Interviewer: The target is methionine-tRNA ligase, possibly just one domain: MITIEDFAKIDLRVGIVKKAKRIPGYTKLLKLEVDIGSEVRTLIAGIGEKYSPEELVGKRVIVVANLKPKKIAGVESQGMILAAVDDRNNIFLVTVEGEAPPGAKVR

The starting antibody Fv is: VH: QVQLVQSGAEVKKPGSSVKVSCKASGYTFTRFVINWVRQAPGQGLEWMGWIQIGYDNTYYNPKFKGRVTITADKSTSTAYMELSSLRSEDTAVYYCARMNSSDSIAYWGQGTTVTVSS VL: DIVMTQSPDSLAVSLGERATINCRSSQSLDNLWFFNDVEWYQQKPGQPPKLLIYKTSSRFSGVPDRFSGSGSGTDFTLTISSLQAEDVAVYYCFHDDFGSATFGGGTKVEIK

What does the site look like?

Designer: The heavy chain faces mainly the target's P24 to L29 loop. The light chain's first binding loop, CDR-L1, meets a largely hydrophobic surface around the target's G46, I72 and M80. Numbering is sequential along each chain; antibody residues are called heavy or light, and all others are the target's. Every structure and outcome here is a computed prediction, untested by experiment.

Interviewer: Consider light F35L, where the phenylalanine rests against K70 and I72. Does it raise, lower, or preserve predicted binding?

Designer: Raises it, so the substitution carries forward. Leucine lies against G46 instead. Glycine leaves its backbone exposed, and a smaller, branched side chain may fit there more easily than a ring.

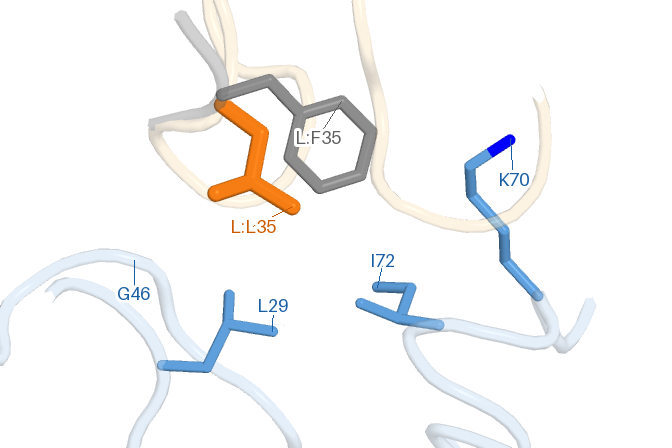
Light F35L is shown with target L29, G46, K70 and I72, with the old side chain gray, the new one orange and target residues blue. Dashes in these pictures mark polar contacts in a single prediction; only those that persist from model to model count as bonds in the text.

Interviewer: Light F34 now has no consistent target contact. Would the light F34G variant be predicted to bind less well than the best design so far?

Designer: Yes, far less well. Glycine only grazes G46, and light L35 loses its packing there. Removing the ring and freeing the backbone may loosen the whole loop.

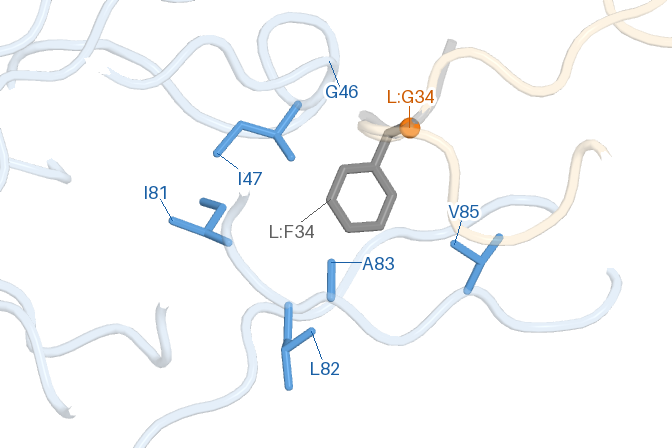
Light F34G is shown with target G46, I47, I81, L82, A83 and V85.

Interviewer: Statement: light L35Y, replacing the leucine against G46, would impair predicted recognition. True?

Designer: True, it would be impaired. Tyrosine merely brushes G46 and I91, and light W33 loses a hydrogen bond to S77. A ring here seems to nudge the loop out of place.

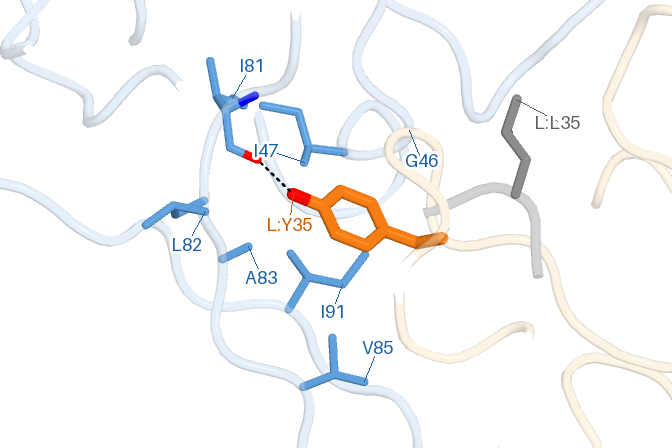
Light L35Y is shown with target G46, I47, I81, L82, A83, V85 and I91.

Interviewer: Heavy S101 hydrogen-bonds to T27 through its backbone, while light L32 has no stable contact. Should I expect heavy S101D + light L32F to boost binding?

Designer: No, expect a decline. Aspartate keeps the backbone bond, but phenylalanine hardly reaches A83. Light W33 loses its bond to S77 and light L35 leaves G46. That suggests a disturbed CDR-L1, though the substitutions aren't separated.

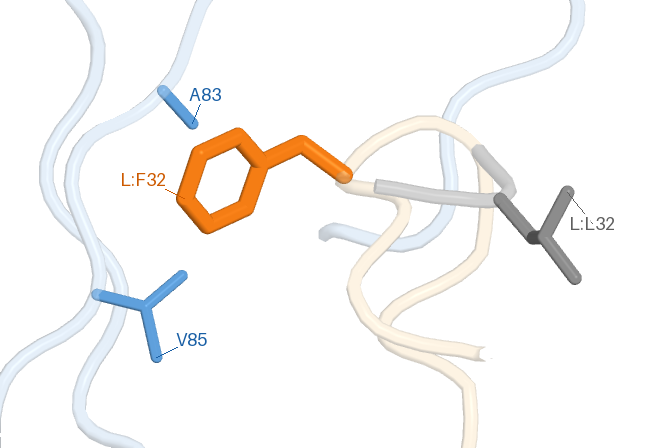
Light L32F is shown with target A83 and V85, the old binder laid onto the new pose.

Interviewer: How's predicted binding affected by heavy S101D + light G99N? The serine has that backbone bond to T27, and the glycine skims K71 and A73.

Designer: Positively, and both substitutions join light F35L in the best design so far. Aspartate keeps the T27 bond; asparagine makes no lasting contact. Heavy Q52 now packs against P24 and G25 and moves its hydrogen bond from the backbone of P24 to that of G25, while heavy V33 leaves Y26 and heavy W50 leaves A73. The benefit may be indirect, through loop shape, and neither substitution can take sole credit.

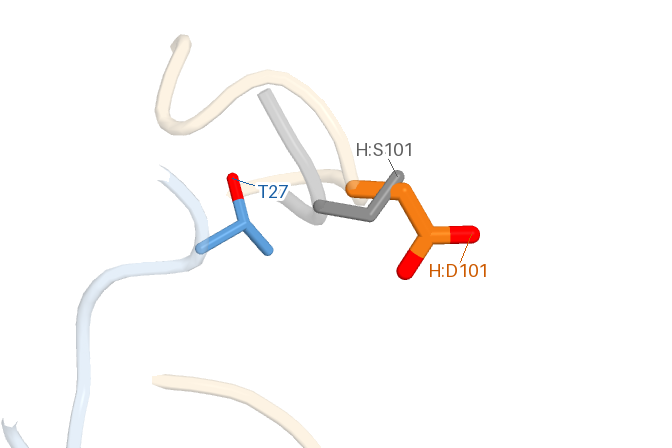
Heavy S101D is shown with target T27.

Interviewer: Consider heavy D101Y, at the residue whose backbone bonds to T27. Does it raise, lower, or preserve predicted binding?

Designer: Lowers it sharply, and no reliable binding arrangement emerges. Serine and aspartate both allow that bond, so perhaps the loop needs a small polar side chain to approach T27.

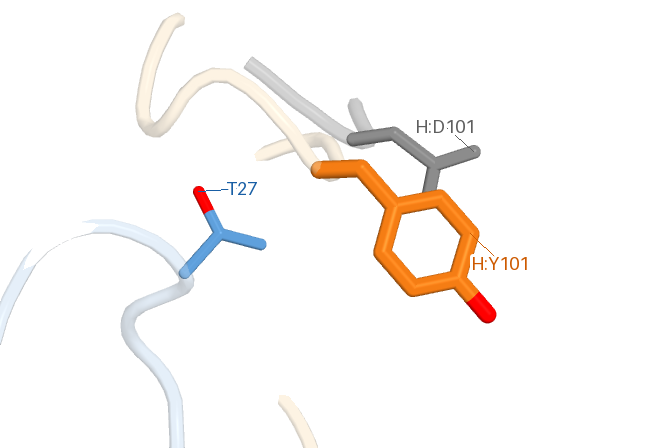
Heavy D101Y is shown with target T27.

Interviewer: Heavy D103 packs against Y26 and T27 and hydrogen-bonds to T27 and K28. Light W33 nestles among I44, L67, K70, I72, S77 and M80, bonding to S77 and the I44 backbone. Would heavy D103Q + light W33Y be predicted to bind less well than the best design so far?

Designer: Yes, much less well. Glutamine keeps the hydrogen bonds but loses the packing. Tyrosine bonds to S77 and the G79 backbone, yet its packing shrinks to I72 and M80. Heavy W50 also lets go of Y26. Hydrogen bonds apparently can't make up for the poorer fit, though either substitution could be responsible.

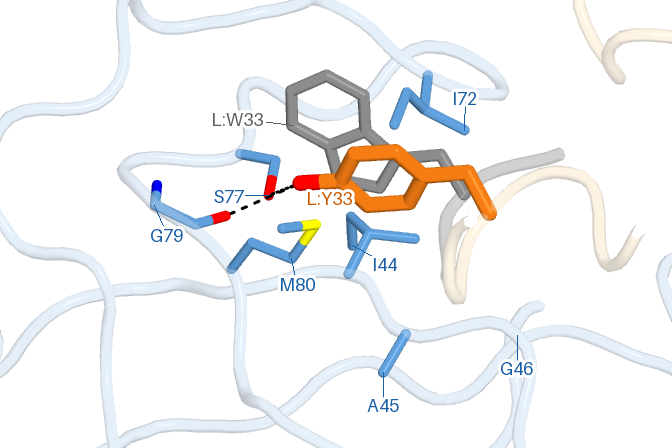
Light W33Y is shown with target I44, A45, G46, I72, S77, G79 and M80.

Interviewer: Statement: heavy V33T + light N31P would impair predicted recognition. The valine touches G25 and the asparagine M80. True?

Designer: True, severely. The antibody shifts, with threonine bonding to the G25 backbone and touching Y26. Proline doesn't hold M80, and heavy W50 loses Y26, although light D97 gains a salt bridge to K70. Proline's rigid backbone may distort CDR-L1, but the threonine could also contribute.

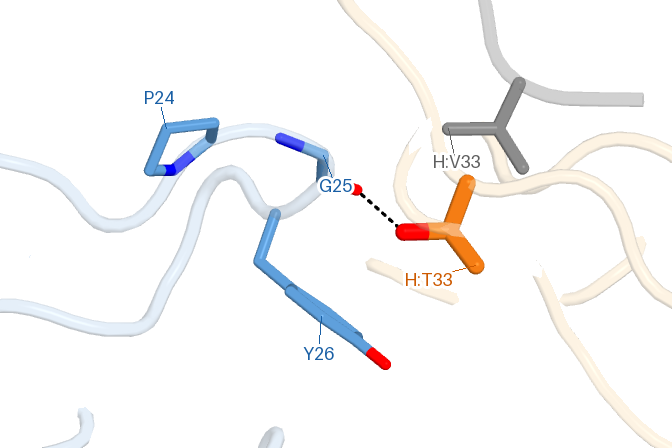
Heavy V33T is shown with target P24, G25 and Y26.

Interviewer: Heavy Y59 leans on A73. Should I expect heavy Y59L to boost binding?

Designer: No, expect little change, and the tyrosine stays. Leucine just brushes Y26, heavy M99 loses its Y26 packing, and light F98 loses its backbone bond to A73. The contacts don't explain why those losses cost so little.

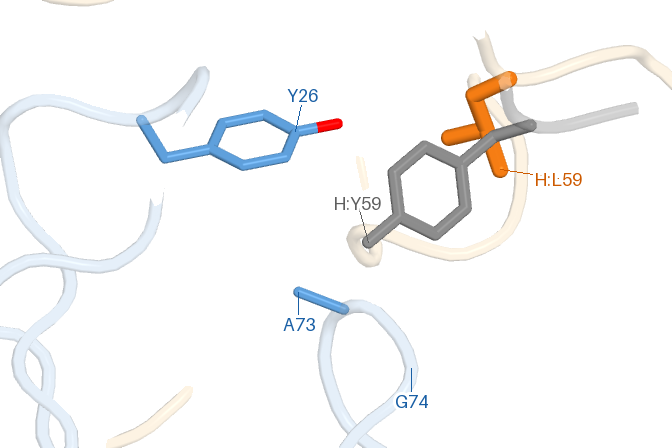
Heavy Y59L is shown with target Y26, A73 and G74.

Interviewer: How's predicted binding affected by heavy D101Y + light D96E? Heavy D101 has its backbone bond to T27, and light D96 packs against and hydrogen-bonds to Y26.

Designer: Very negatively, with no dependable placement on the target. The longer glutamate might disturb the Y26 bond, but heavy D101Y alone already has this effect, so we learn little about light D96E.

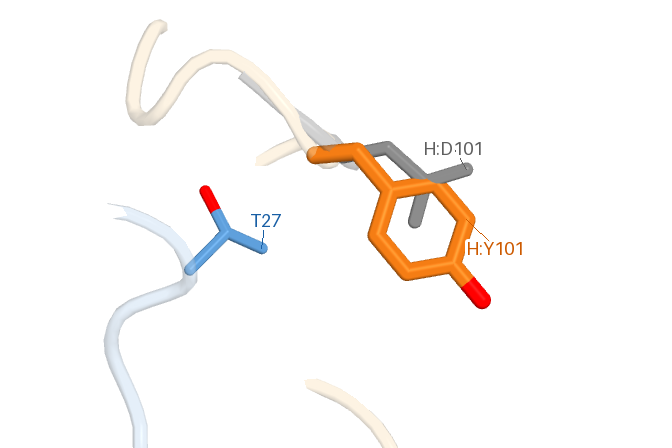
Heavy D101Y is shown with target T27, the variant laid onto the earlier design's pose.

Interviewer: Consider light L32H. In the best design so far, this leucine packs against I47, M80, I81 and A83, with a backbone-to-backbone bond to G46. Does the substitution raise, lower, or preserve predicted binding?

Designer: Lowers it greatly, leaving the complex's arrangement uncertain. A flat, polar histidine is probably a poor match for a hydrophobic patch that accommodates branched leucine.

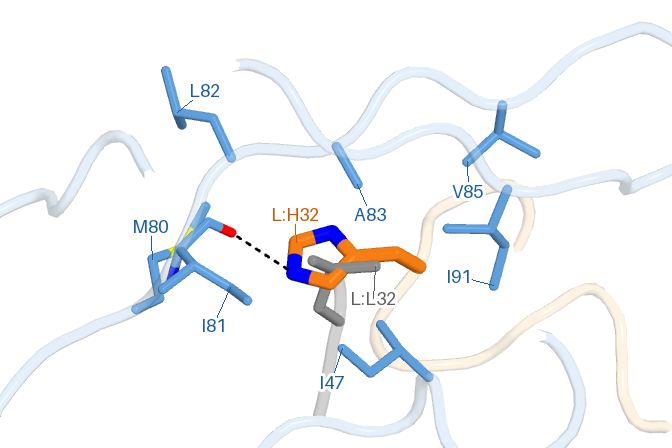
Light L32H is shown with target I47, M80, I81, L82, A83, V85 and I91.

Interviewer: Would light L32R, replacing that same leucine, be predicted to bind less well than the best design so far?

Designer: Yes, far less well, again without a trustworthy pose. Arginine is longer and charged, and burying its charge among nonpolar side chains would likely be costly.

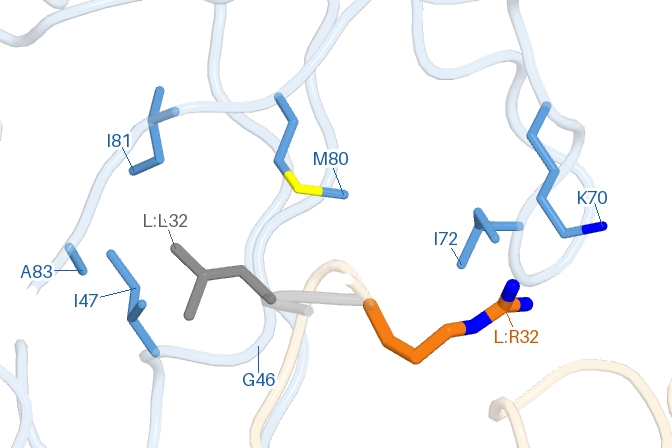
Light L32R is shown with target G46, I47, K70, I72, M80, I81 and A83, the variant laid onto the earlier design's pose.

Interviewer: Statement: light N31S, changing the asparagine against M80, would impair predicted recognition. True?

Designer: True, and by a wide margin. Serine doesn't maintain the M80 contact, and light F34 loses the packing it now has against I72. Asparagine's particular shape and hydrogen bonding may help arrange the loop, as well as reaching M80.

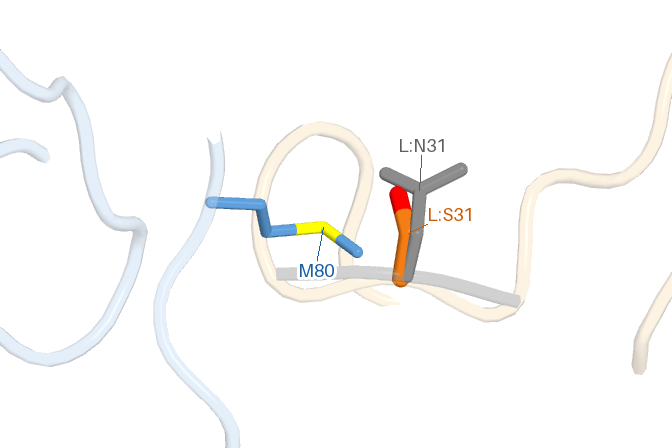
Light N31S is shown with target M80.

Interviewer: Should I expect light W33F to boost binding? That's the tryptophan in the pocket between I44, I72 and M80, bonded to S77 and the I44 backbone.

Designer: No, expect a steep decline, with no convincing bound position. Phenylalanine is smaller and lacks a side-chain hydrogen-bond donor. Tyrosine has one, yet its variant also fares badly, so tryptophan's size probably matters too.

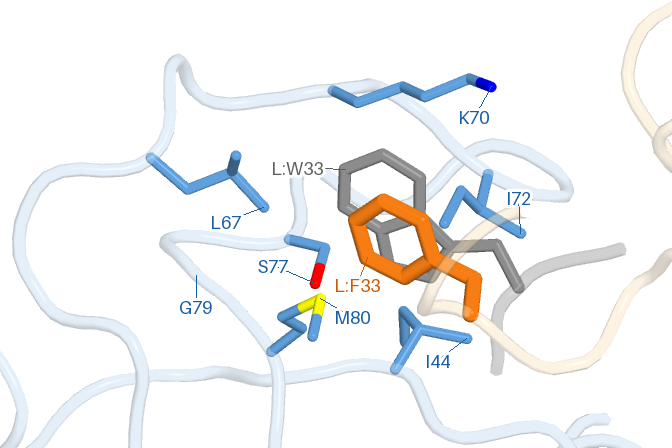
Light W33F is shown with target I44, L67, K70, I72, S77, G79 and M80.

Interviewer: How's predicted binding affected by heavy Q52S + light N31F? The glutamine packs against P24 and G25 and bonds to the G25 backbone; the asparagine touches M80.

Designer: Negatively, by a lot. Serine bonds to the P24 backbone and phenylalanine scarcely meets K70. The pose moves, and light L32 loses its G46 bond and I47 packing. This fits a loop that depends on light N31, though the heavy substitution may share the blame.

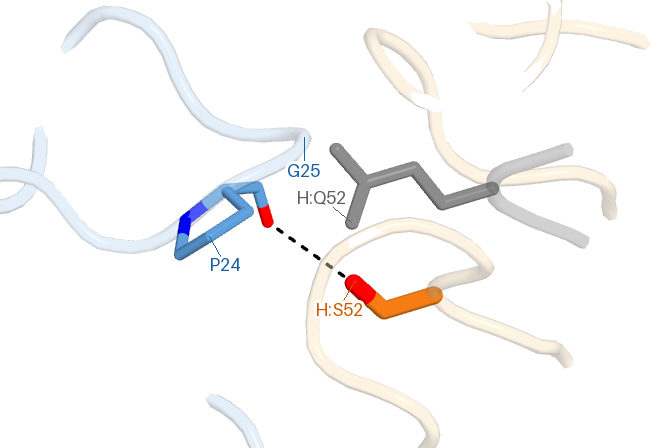
Heavy Q52S is shown with target P24 and G25.

Interviewer: Consider heavy Y55N + light L35F. The tyrosine has no persistent contact, and the leucine now packs against K28 and G46. Does the pair raise, lower, or preserve predicted binding?

Designer: Lowers it. Asparagine grazes P24, the restored phenylalanine lies against V85, and the antibody shifts, with heavy W50 trading Y26 for A73. That agrees with leucine suiting light position 35 better than a ring, but the asparagine's effect isn't isolated.

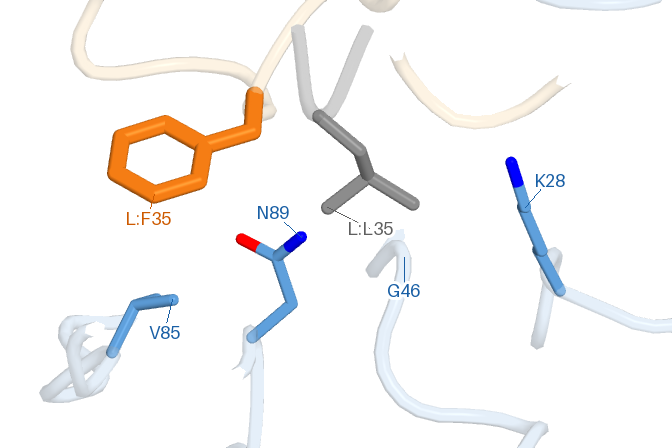
Light L35F is shown with target K28, G46, V85 and N89.

Interviewer: Which design comes out best overall?

Designer: The one with light F35L + heavy S101D + light G99N. It is predicted to bind far better than the start, with moderate confidence in the modelled interface. Its sequence is: VH: QVQLVQSGAEVKKPGSSVKVSCKASGYTFTRFVINWVRQAPGQGLEWMGWIQIGYDNTYYNPKFKGRVTITADKSTSTAYMELSSLRSEDTAVYYCARMNDSDSIAYWGQGTTVTVSS VL: DIVMTQSPDSLAVSLGERATINCRSSQSLDNLWFLNDVEWYQQKPGQPPKLLIYKTSSRFSGVPDRFSGSGSGTDFTLTISSLQAEDVAVYYCFHDDFNSATFGGGTKVEIK

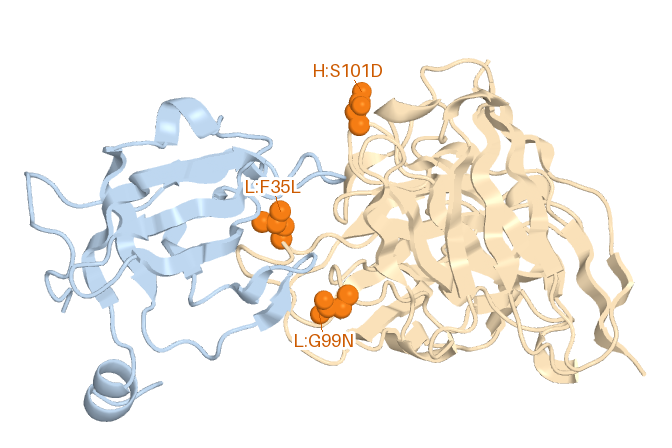
The whole final complex is shown with the target pale blue, the binder pale orange and side chains that differ from the start as orange spheres.

Interviewer: So what does this target want from a binder?

Designer: The predictions favor a well-shaped CDR-L1 on the hydrophobic surface. That means tryptophan at light 33 filling the pocket by I44, I72 and M80, leucine at light 32 against I47, I81 and A83, and leucine at light 35 beside G46. Light N31 and light F34 appear to support that arrangement.

On the target's P24 to L29 loop, they favor a small polar residue at heavy 101, with heavy Q52 and heavy D103 bonding to the target's backbone. Heavy W50, light D96 and light F98 surround Y26, and salt bridges join light D37 to K28 and light K55 to E49, though none of these residues is varied alone. Heavy 59 tolerates leucine as well as tyrosine.

The predictions argue against polar or charged side chains at light 32, smaller rings at light 33, glycine at light 34, aromatics at light 35, replacing light N31, and tyrosine at heavy 101.